Antibody recognition of a bacterial HEPN domain-containing protein

The target is a bacterial HEPN domain-containing protein. Its binding site is largely helical, with some loop residues, and mixes charged, polar and hydrophobic side chains.

Target sequence: MNKTASIEWLTIAYHDLKSAQILFEANHFTDSIGNDLQQAIEKILKSIFAFKNKKIPKTHNLYELYILTEGLQLQENEINILDTATEYLKEDRYPNPNYILPPKKEIKGVMEFAEELFNIVCNMLGINKKEVIDN

Starting antibody Fv: VH: QVQLVQSGAEVKKPGASVKVSCKGSGYTFANYNIHWVRQAPGQRLEWIGEIIPFTDKTYYNQKFKGRVTLTVDISASTAYMELSSLRSEDTAVYYCARFKLGILTGDSLDVWGQGTLVTVSS VL: DVVMTQSPLSLPVTPGEPASISCRSSQSLLDFNGVLPLNWYLQKPGQSPQLLIYGASNRASGVPDRFSGSGSGTDFTLKISRVEAEDVGVYYCMQTLEKPYTFGQGTKVEIK

Predicted complex (target, then binder):
């Protein structure tokens, strides 16, 4: 078990969570906030693989990461949020005139879930939040 | 709907033990810590301790150290508090509550059981 | 242990009027990341406590916007902008800075 490696992943996830919170409070554009939330959730899930000294999956699909964890159990509504947040990462940065920014209410819900997922994974791995915040 | 349902009221004699159960539903029980809080008649709420279901790690208020034991049964989605060597001053309503860590927004006890009255009398 | 002190301990109110409850801690409540580890709970008659406010100012899900929390350091306030009959009960502050977590004495709010 590699607690140090998992804390490193959770630390950079916390930075993305904090960035999302700051931007949300500033009424920033929801596509940018969504990108930070997708990255935070991805890094939280990857911390589980790092803890187990497993190869980190090279995917941005949050549902795929979730099912590969094999030990994390989420409710159906939480799993649906993973699908929603997966779409926040725009790997192709070309303009799309049909793109609709995520609603602010949706972003708030995903942000609340990301904070909860951080807690769930810390509990699962036996990591105290101060080990992440103080790092 | 997230719910915590506790076992029924107990009447005990001094020196006995009591074990209160707290069954969670509507969420993944193992994902959240369970805290225990009591309230003696006309008194403020008093924190007893917590248990982390994934690790069975416990933290106790030192006031109760040596007399309280917290356990969980994840397969039954149930937490237990056992208090031994009961005294009349242990007469109180005992609550379980779900702990929600808020690394950005603050920690809380967001869902509470209905409470279990424990009466200790001669 | 962190000692939490509430005032007033009894607060008779007229429906539709504002109410304000003070909570003081024996030491500053500031977590490393700037999060304020202070909660407010309402215990209605015959019920278990329910979360109203966490992080000093964040309303819990389903809590009406007439409830607001503020404060920092050692001094915190819960305000009800217009008291309704359903708001009667005992209000408790609680700190989560360090274990054991500790509560104030409670403020009994009742309709006069």
């Amino acid at each position: 078990m590699n607690k140090t490696a998992s804390i490193e992943w959770l630390t950079i996830a916390y930075h993305d969570l904090k960035s999302a919170q700051i931007l949300f409070e500033a009424n920033h554009f929801t596509d940018s906030i969504g990108n930070d939330l997708q990255q935070a959730i991805e890094k939280i899930l990857k911390s589980i693989f790092a803890f187990k000294n497993k190869k980190i999956p090279k995917t941005h699909n949050l549902y795929e990461l979730y099912i590969l964890t094999e030990g994390l159990q989420l409710q159906e509504n939480e799993i649906n949020i993973l699908d929603t947040a997966t779409e926040y990462l725009k790997e192709d940065r070309y303009p799309n005139p049909n793109y609709i920014l995520p609603p602010k209410k949706e972003i708030k819900g995903v942000m609340e879930f990301a904070e909860e997922l951080f807690n769930i994974v810390c509990n699962m791995l036996g990591i105290n939040k101060k080990e992440v915040i103080d790092n | 709907q997230v719910q915590l349902v506790q076992s029924g009221a107990e009447v005990k004699k001094p020196g006995a033990s009591v074990k209160v159960s707290c069954k969670g539903s509507g969420y993944t029980f193992a994902n959240y810590n369970i805290h225990w809080v009591r309230q003696a008649p006309g008194q403020r709420l008093e924190w007893i301790g917590e248990i982390i279901p994934f690790t069975d790690k416990t933290y106790y208020n030192q006031k109760f150290k040596g007399r309280v034991t917290l356990t969980v049964d994840i397969s039954a989605s149930t937490a237990y508090m056992e208090l031994s060597s009961l005294r009349s001053e242990d007469t109180a309503v005992y609550y379980c509550a779900r702990f929600k860590l808020g690394i950005l927004t603050g920690d809380s006890l967001d869902v509470w059981g209905q409470g279990t009255l424990v009466t200790v009398s001669s | 242990d962190v000692v939490m002190t509430q005032s007033p301990l009894s607060l008779p109110v007229t429906p539709g009027e504002p109410a304000s409850i003070s909570c003081r801690s024996s030491q500053s409540l500031l977590d490393f990341n700037g999060v304020l580890p202070l909660n407010w709970y309402l215990q209605k008659p015959g019920q278990s406590p329910q979360l109203l406010i966490y992080g000093a100012s964040n309303r819990a899900s389903g809590v009406p916007d007439r409830f607001s929390g503020s404060g920092s350091g050692t001094d915190f306030t819960l305000k009800i902008s217009r008291v309704e009959a359903e708001d009667v009960g005992v209000y408790y502050c609680m700190q989560t800075l360090e274990k054991p977590y500790t509560f104030g004495q409670g403020t009994k709010v009742e309709i006069k």

Every structure here is predicted, and binding outcomes are computed from those structures rather than measured. Numbering is sequential along each chain. Antibody residues are marked VH or VL, and unmarked residues belong to the target. Each trial mutates the parent, the best design so far.

1. The mutation VH L101Q is made, and the predicted outcome for binding is an improvement. In CDR-H3, the leucine rests against N119 and K129. Glutamine leaves K129 but stays against N119, hydrogen-bonding to it through the backbone and to N123 through the side chain. VH I52 also meets N123, while VH L104 loses Y14. An amide probably suits these two asparagines better than a hydrocarbon does. This variant becomes the parent.

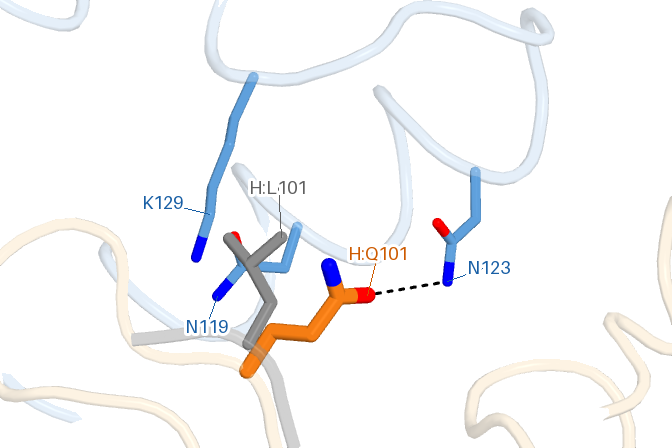
VH L101Q beside N119, N123 and K129, with the old side chain gray, the new one orange and target residues blue. Only one of the repeated predictions is pictured each time, with dashes for its possible hydrogen bonds; some don't hold up in repeat predictions, and the text doesn't count them.

2. With VH T28L in place, predicted binding stays about level. This CDR-H1 threonine touches Q73 and hydrogen-bonds to its backbone and to Q75. Leucine gives up those bonds and lies along Q73, L74 and Q75, so broader packing apparently offsets the loss. The parent is kept.

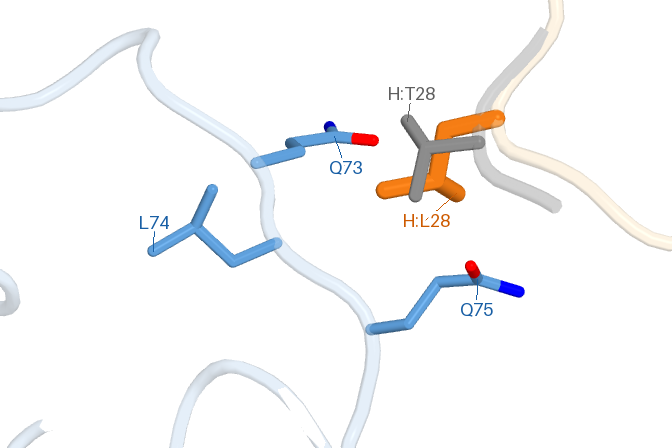
VH T28L beside Q73, L74 and Q75.

3. For binding to the target, VH N31V is predicted to be very harmful. The CDR-H1 asparagine hydrogen-bonds to the Q73 backbone and leans on I120. Valine keeps I120 and adds a bond from its own backbone to N123, but cannot make the Q73 bond. The packing of VH T28 against Q73 also disappears, as do the contacts of VH N33 and VH I52 with N123. The asparagine may help seat the surrounding loops, and it stays.

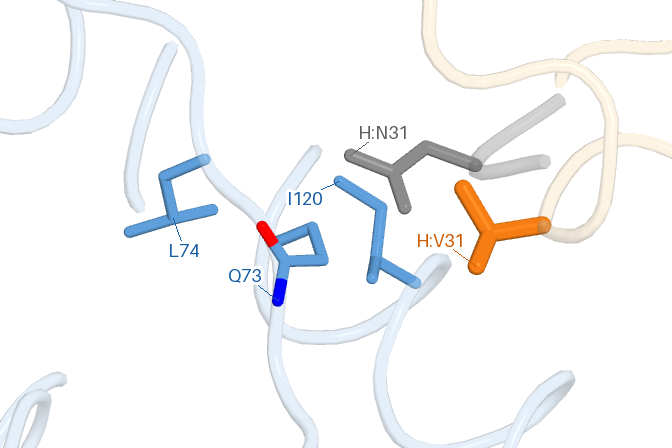
VH N31V beside Q73, L74 and I120.

4. According to the structural model, VL F32W leaves binding essentially unaffected. The CDR-L1 phenylalanine contacts K130 and I133, whereas tryptophan contacts only I133. The larger ring seems to find no additional useful surface, and the parent stands.

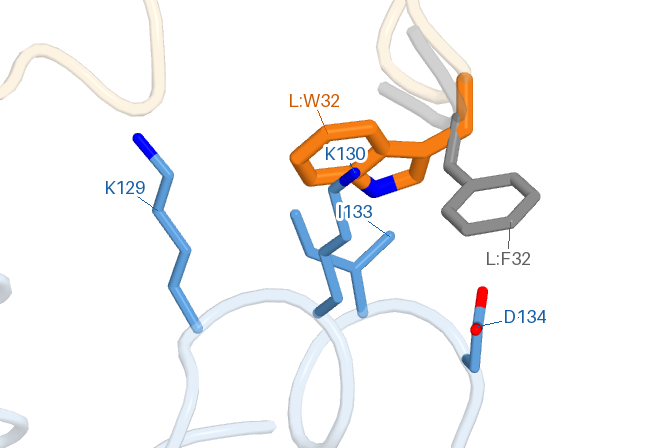
VL F32W beside K129, K130, I133 and D134.

5. VH L104Y, within CDR-H3, disfavors binding in the model. Leucine nestles among L17, K18, Q21 and E115, with its backbone bonded to Q21 and E115. Tyrosine keeps these neighbors and hydrogen-bonds to the backbone of L17 and K18, but loses the Q21 bond. Elsewhere, VL D31 gains a salt bridge to K130, VL N33 bonds to Y14, and VH I103 replaces VH T105 in packing against E115. The contacts do not readily explain the decline, though the ring may fit less comfortably. Leucine is retained.

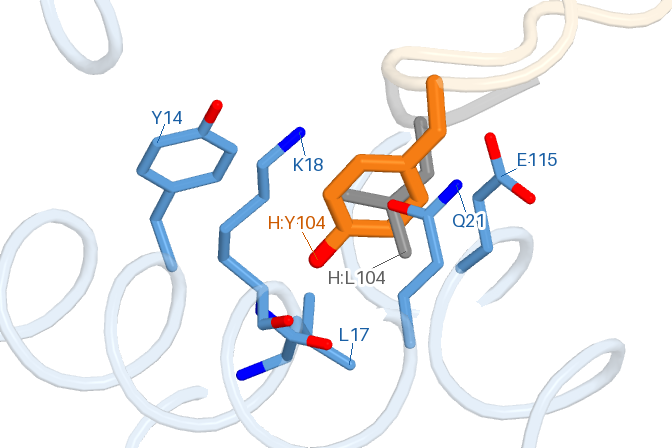
VH L104Y beside Y14, L17, K18, Q21 and E115.

6. One would expect the VL N33Q variant to bind about as tightly as the parent. In CDR-L1, the asparagine touches I133, while glutamine instead forms a hydrogen bond from its backbone to K18. The exchange appears even and is not carried forward.

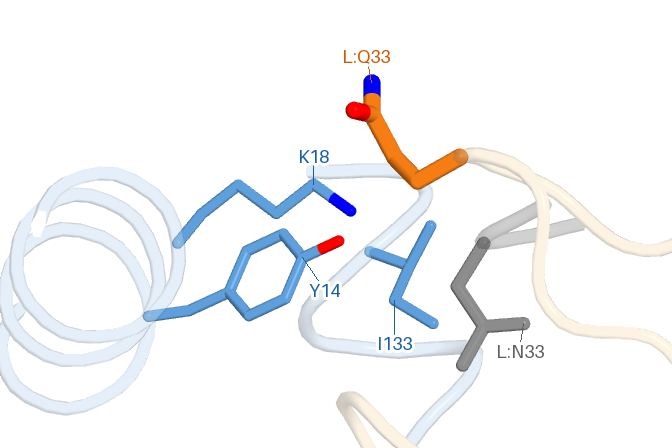
VL N33Q beside Y14, K18 and I133.

7. The antibody receives VH Y32R, and the computed outcome is little change in binding. The CDR-H1 tyrosine hydrogen-bonds to E116. Arginine lies against that glutamate and forms a salt bridge, but VH K100 loses its own packing and salt bridge there. One cation seems simply to displace another, and the parent remains.

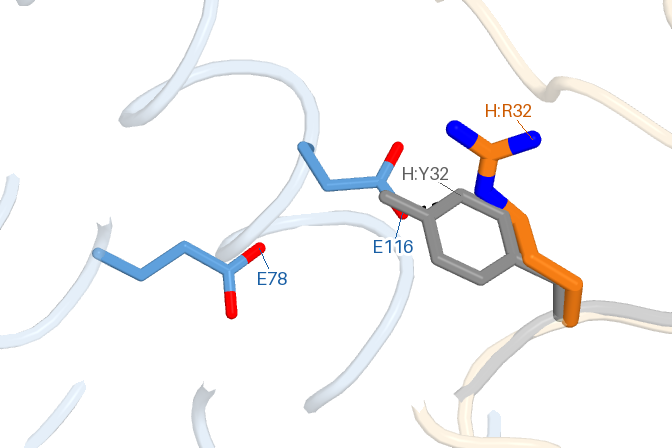
VH Y32R beside E78 and E116.

8. With VH D107W in place, predicted binding falls sharply. The CDR-H3 aspartate forms a salt bridge with K129, which a bulky, neutral indole cannot reproduce. The variant cannot be placed reliably on the target, so the lost charge pair is only a likely cause. Aspartate is kept.

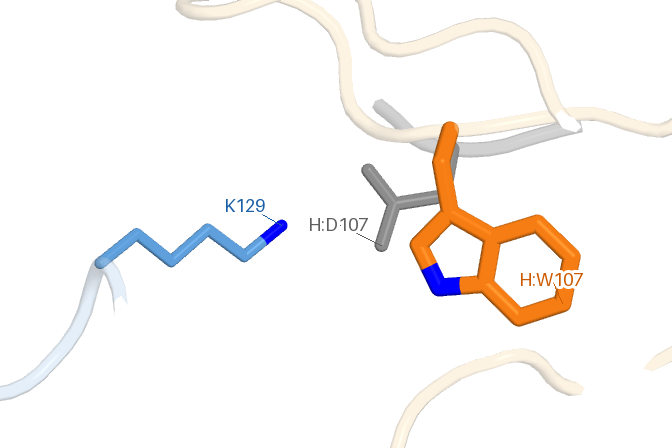
VH D107W laid onto the parent's pose, beside K129.

9. For modelled binding, VH G102Q is of little consequence. The CDR-H3 glycine only grazes E115, N119 and K129. Glutamine settles against E115, while VH I103 trades its backbone hydrogen bond to E115 for packing. Gain and loss appear to cancel, leaving the parent in place.

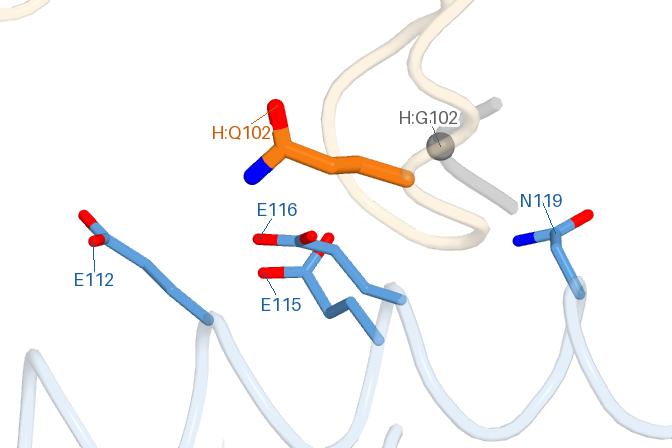
VH G102Q beside E112, E115, E116 and N119.

10. According to the structural model, VH I103E greatly decreases binding. This CDR-H3 isoleucine sits among Y14, F118, K129 and I133, and its backbone bonds to E115. The glutamate variant's position is too uncertain to assign contacts. Burying a carboxylate in this largely hydrophobic patch is probably costly even with a lysine nearby, and the mutation is dropped.

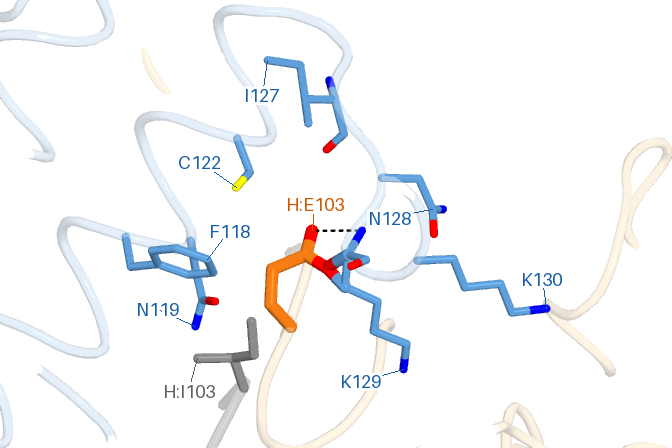
VH I103E beside F118, N119, C122, I127, N128, K129 and K130.

11. VH I103R, at the same CDR-H3 position, strongly disfavors predicted binding. Again, no dependable structure shows what replaces the isoleucine's contacts with Y14, F118, K129 and I133. Since both charges fare poorly, the patch most likely prefers a nonpolar side chain. Isoleucine stays.

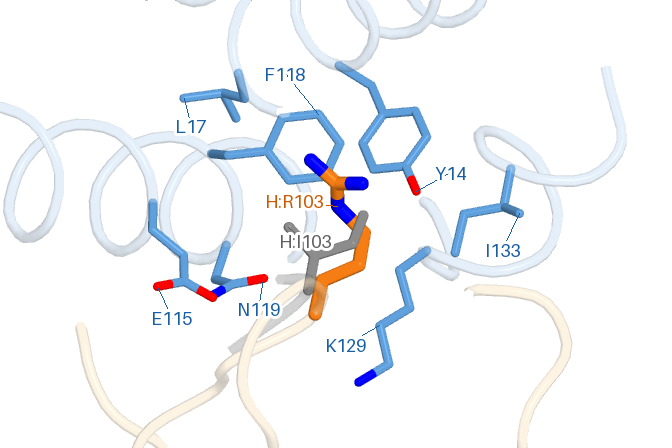
VH I103R laid onto the parent's pose, beside Y14, L17, E115, F118, N119, K129 and I133.

12. One would expect the VH G102L variant to bind more tightly than the parent. Where glycine scarcely reaches the target, leucine spans E112, E115 and E116. VH I103 again exchanges its E115 bond for packing and VH L104 regains Y14, although VH N33 loses its N123 bond and VH T105 its packing against E115. Leucine may cover the glutamates' nonpolar methylene groups more fully than glutamine, which packs against E115 alone. This variant becomes the parent.

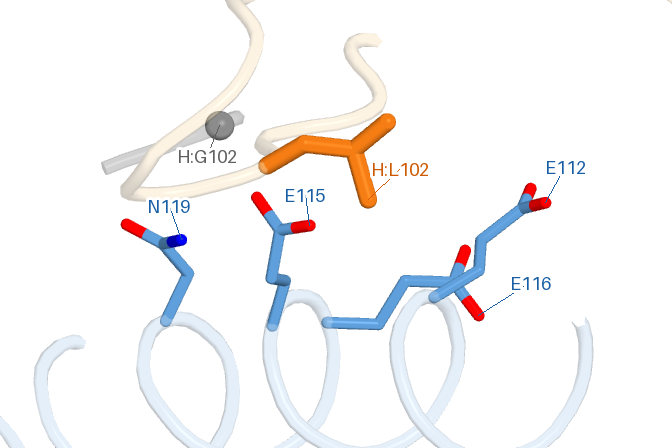
VH G102L beside E112, E115, E116 and N119.

13. The mutation VH T28I is introduced, and the predicted outcome is no appreciable change. Isoleucine replaces the threonine's hydrogen bonds to Q73 and Q75 with packing along Q73, L74 and Q75, and the VH G26 backbone picks up a bond to Q75. As with leucine here, the trade seems balanced. The parent is kept.

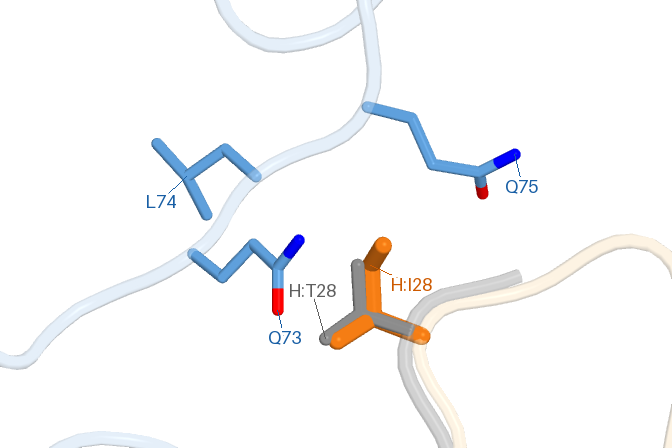
VH T28I beside Q73, L74 and Q75.

14. With VH T28V in place, computed binding holds roughly steady. Valine resembles threonine in shape but lacks the hydroxyl that bonds to Q73 and Q75. It touches Q73 and L74, and the VH G26 backbone again bonds to Q75, perhaps compensating. The parent is unchanged.

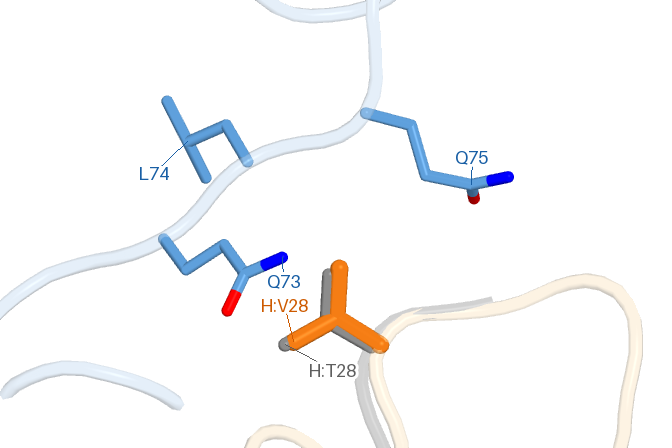
VH T28V beside Q73, L74 and Q75.

15. For binding to the target, VH N31D is predicted to be highly detrimental. Aspartate keeps the asparagine's contact with I120 but loses its bond to the Q73 backbone, and VH I103 no longer rests against E115. Neither aspartate nor valine can donate a side-chain hydrogen bond, which suggests that the amide's donor group matters more than its shape. The mutation is not adopted.

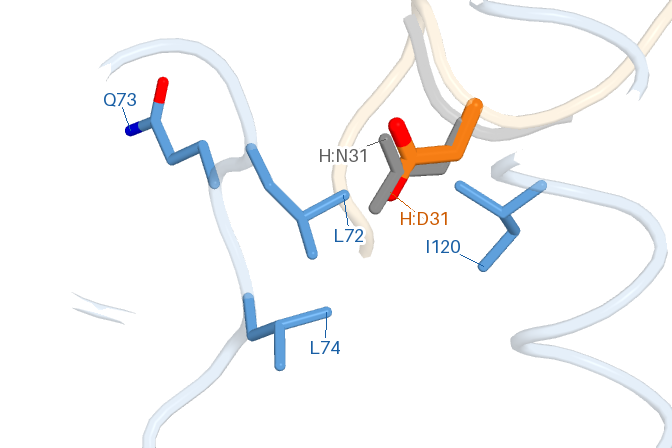
VH N31D beside L72, Q73, L74 and I120.

The best design overall carries VH L101Q and VH G102L. It is predicted to bind far better than the starting antibody, and its interface is modelled with confidence.

Final sequence: VH: QVQLVQSGAEVKKPGASVKVSCKGSGYTFANYNIHWVRQAPGQRLEWIGEIIPFTDKTYYNQKFKGRVTLTVDISASTAYMELSSLRSEDTAVYYCARFKQLILTGDSLDVWGQGTLVTVSS VL: DVVMTQSPLSLPVTPGEPASISCRSSQSLLDFNGVLPLNWYLQKPGQSPQLLIYGASNRASGVPDRFSGSGSGTDFTLKISRVEAEDVGVYYCMQTLEKPYTFGQGTKVEIK

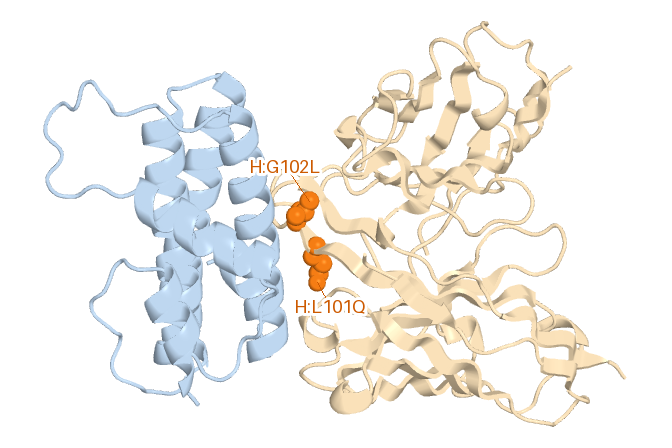
The final complex, with the target pale blue, the antibody pale orange and the side chains of VH Q101 and VH L102 as orange spheres.

The predictions favor an interface centered on CDR-H3. They prefer an amide at VH 101 for N119 and N123, and leucine at VH 102 across E112, E115 and E116. They also favor a nonpolar VH I103 against Y14, F118 and I133, an aliphatic VH L104 beside L17, K18 and Q21, and an acidic VH D107 opposite K129. In CDR-H1, they favor VH N31 as a hydrogen-bond partner for the Q73 backbone.

VH 28, VH 32, VL 32 and VL 33 tolerate the substitutions tried, without predicted gain. The models argue against charge at VH 103, tyrosine at VH 104, tryptophan at VH 107 and loss of the amide at VH 31.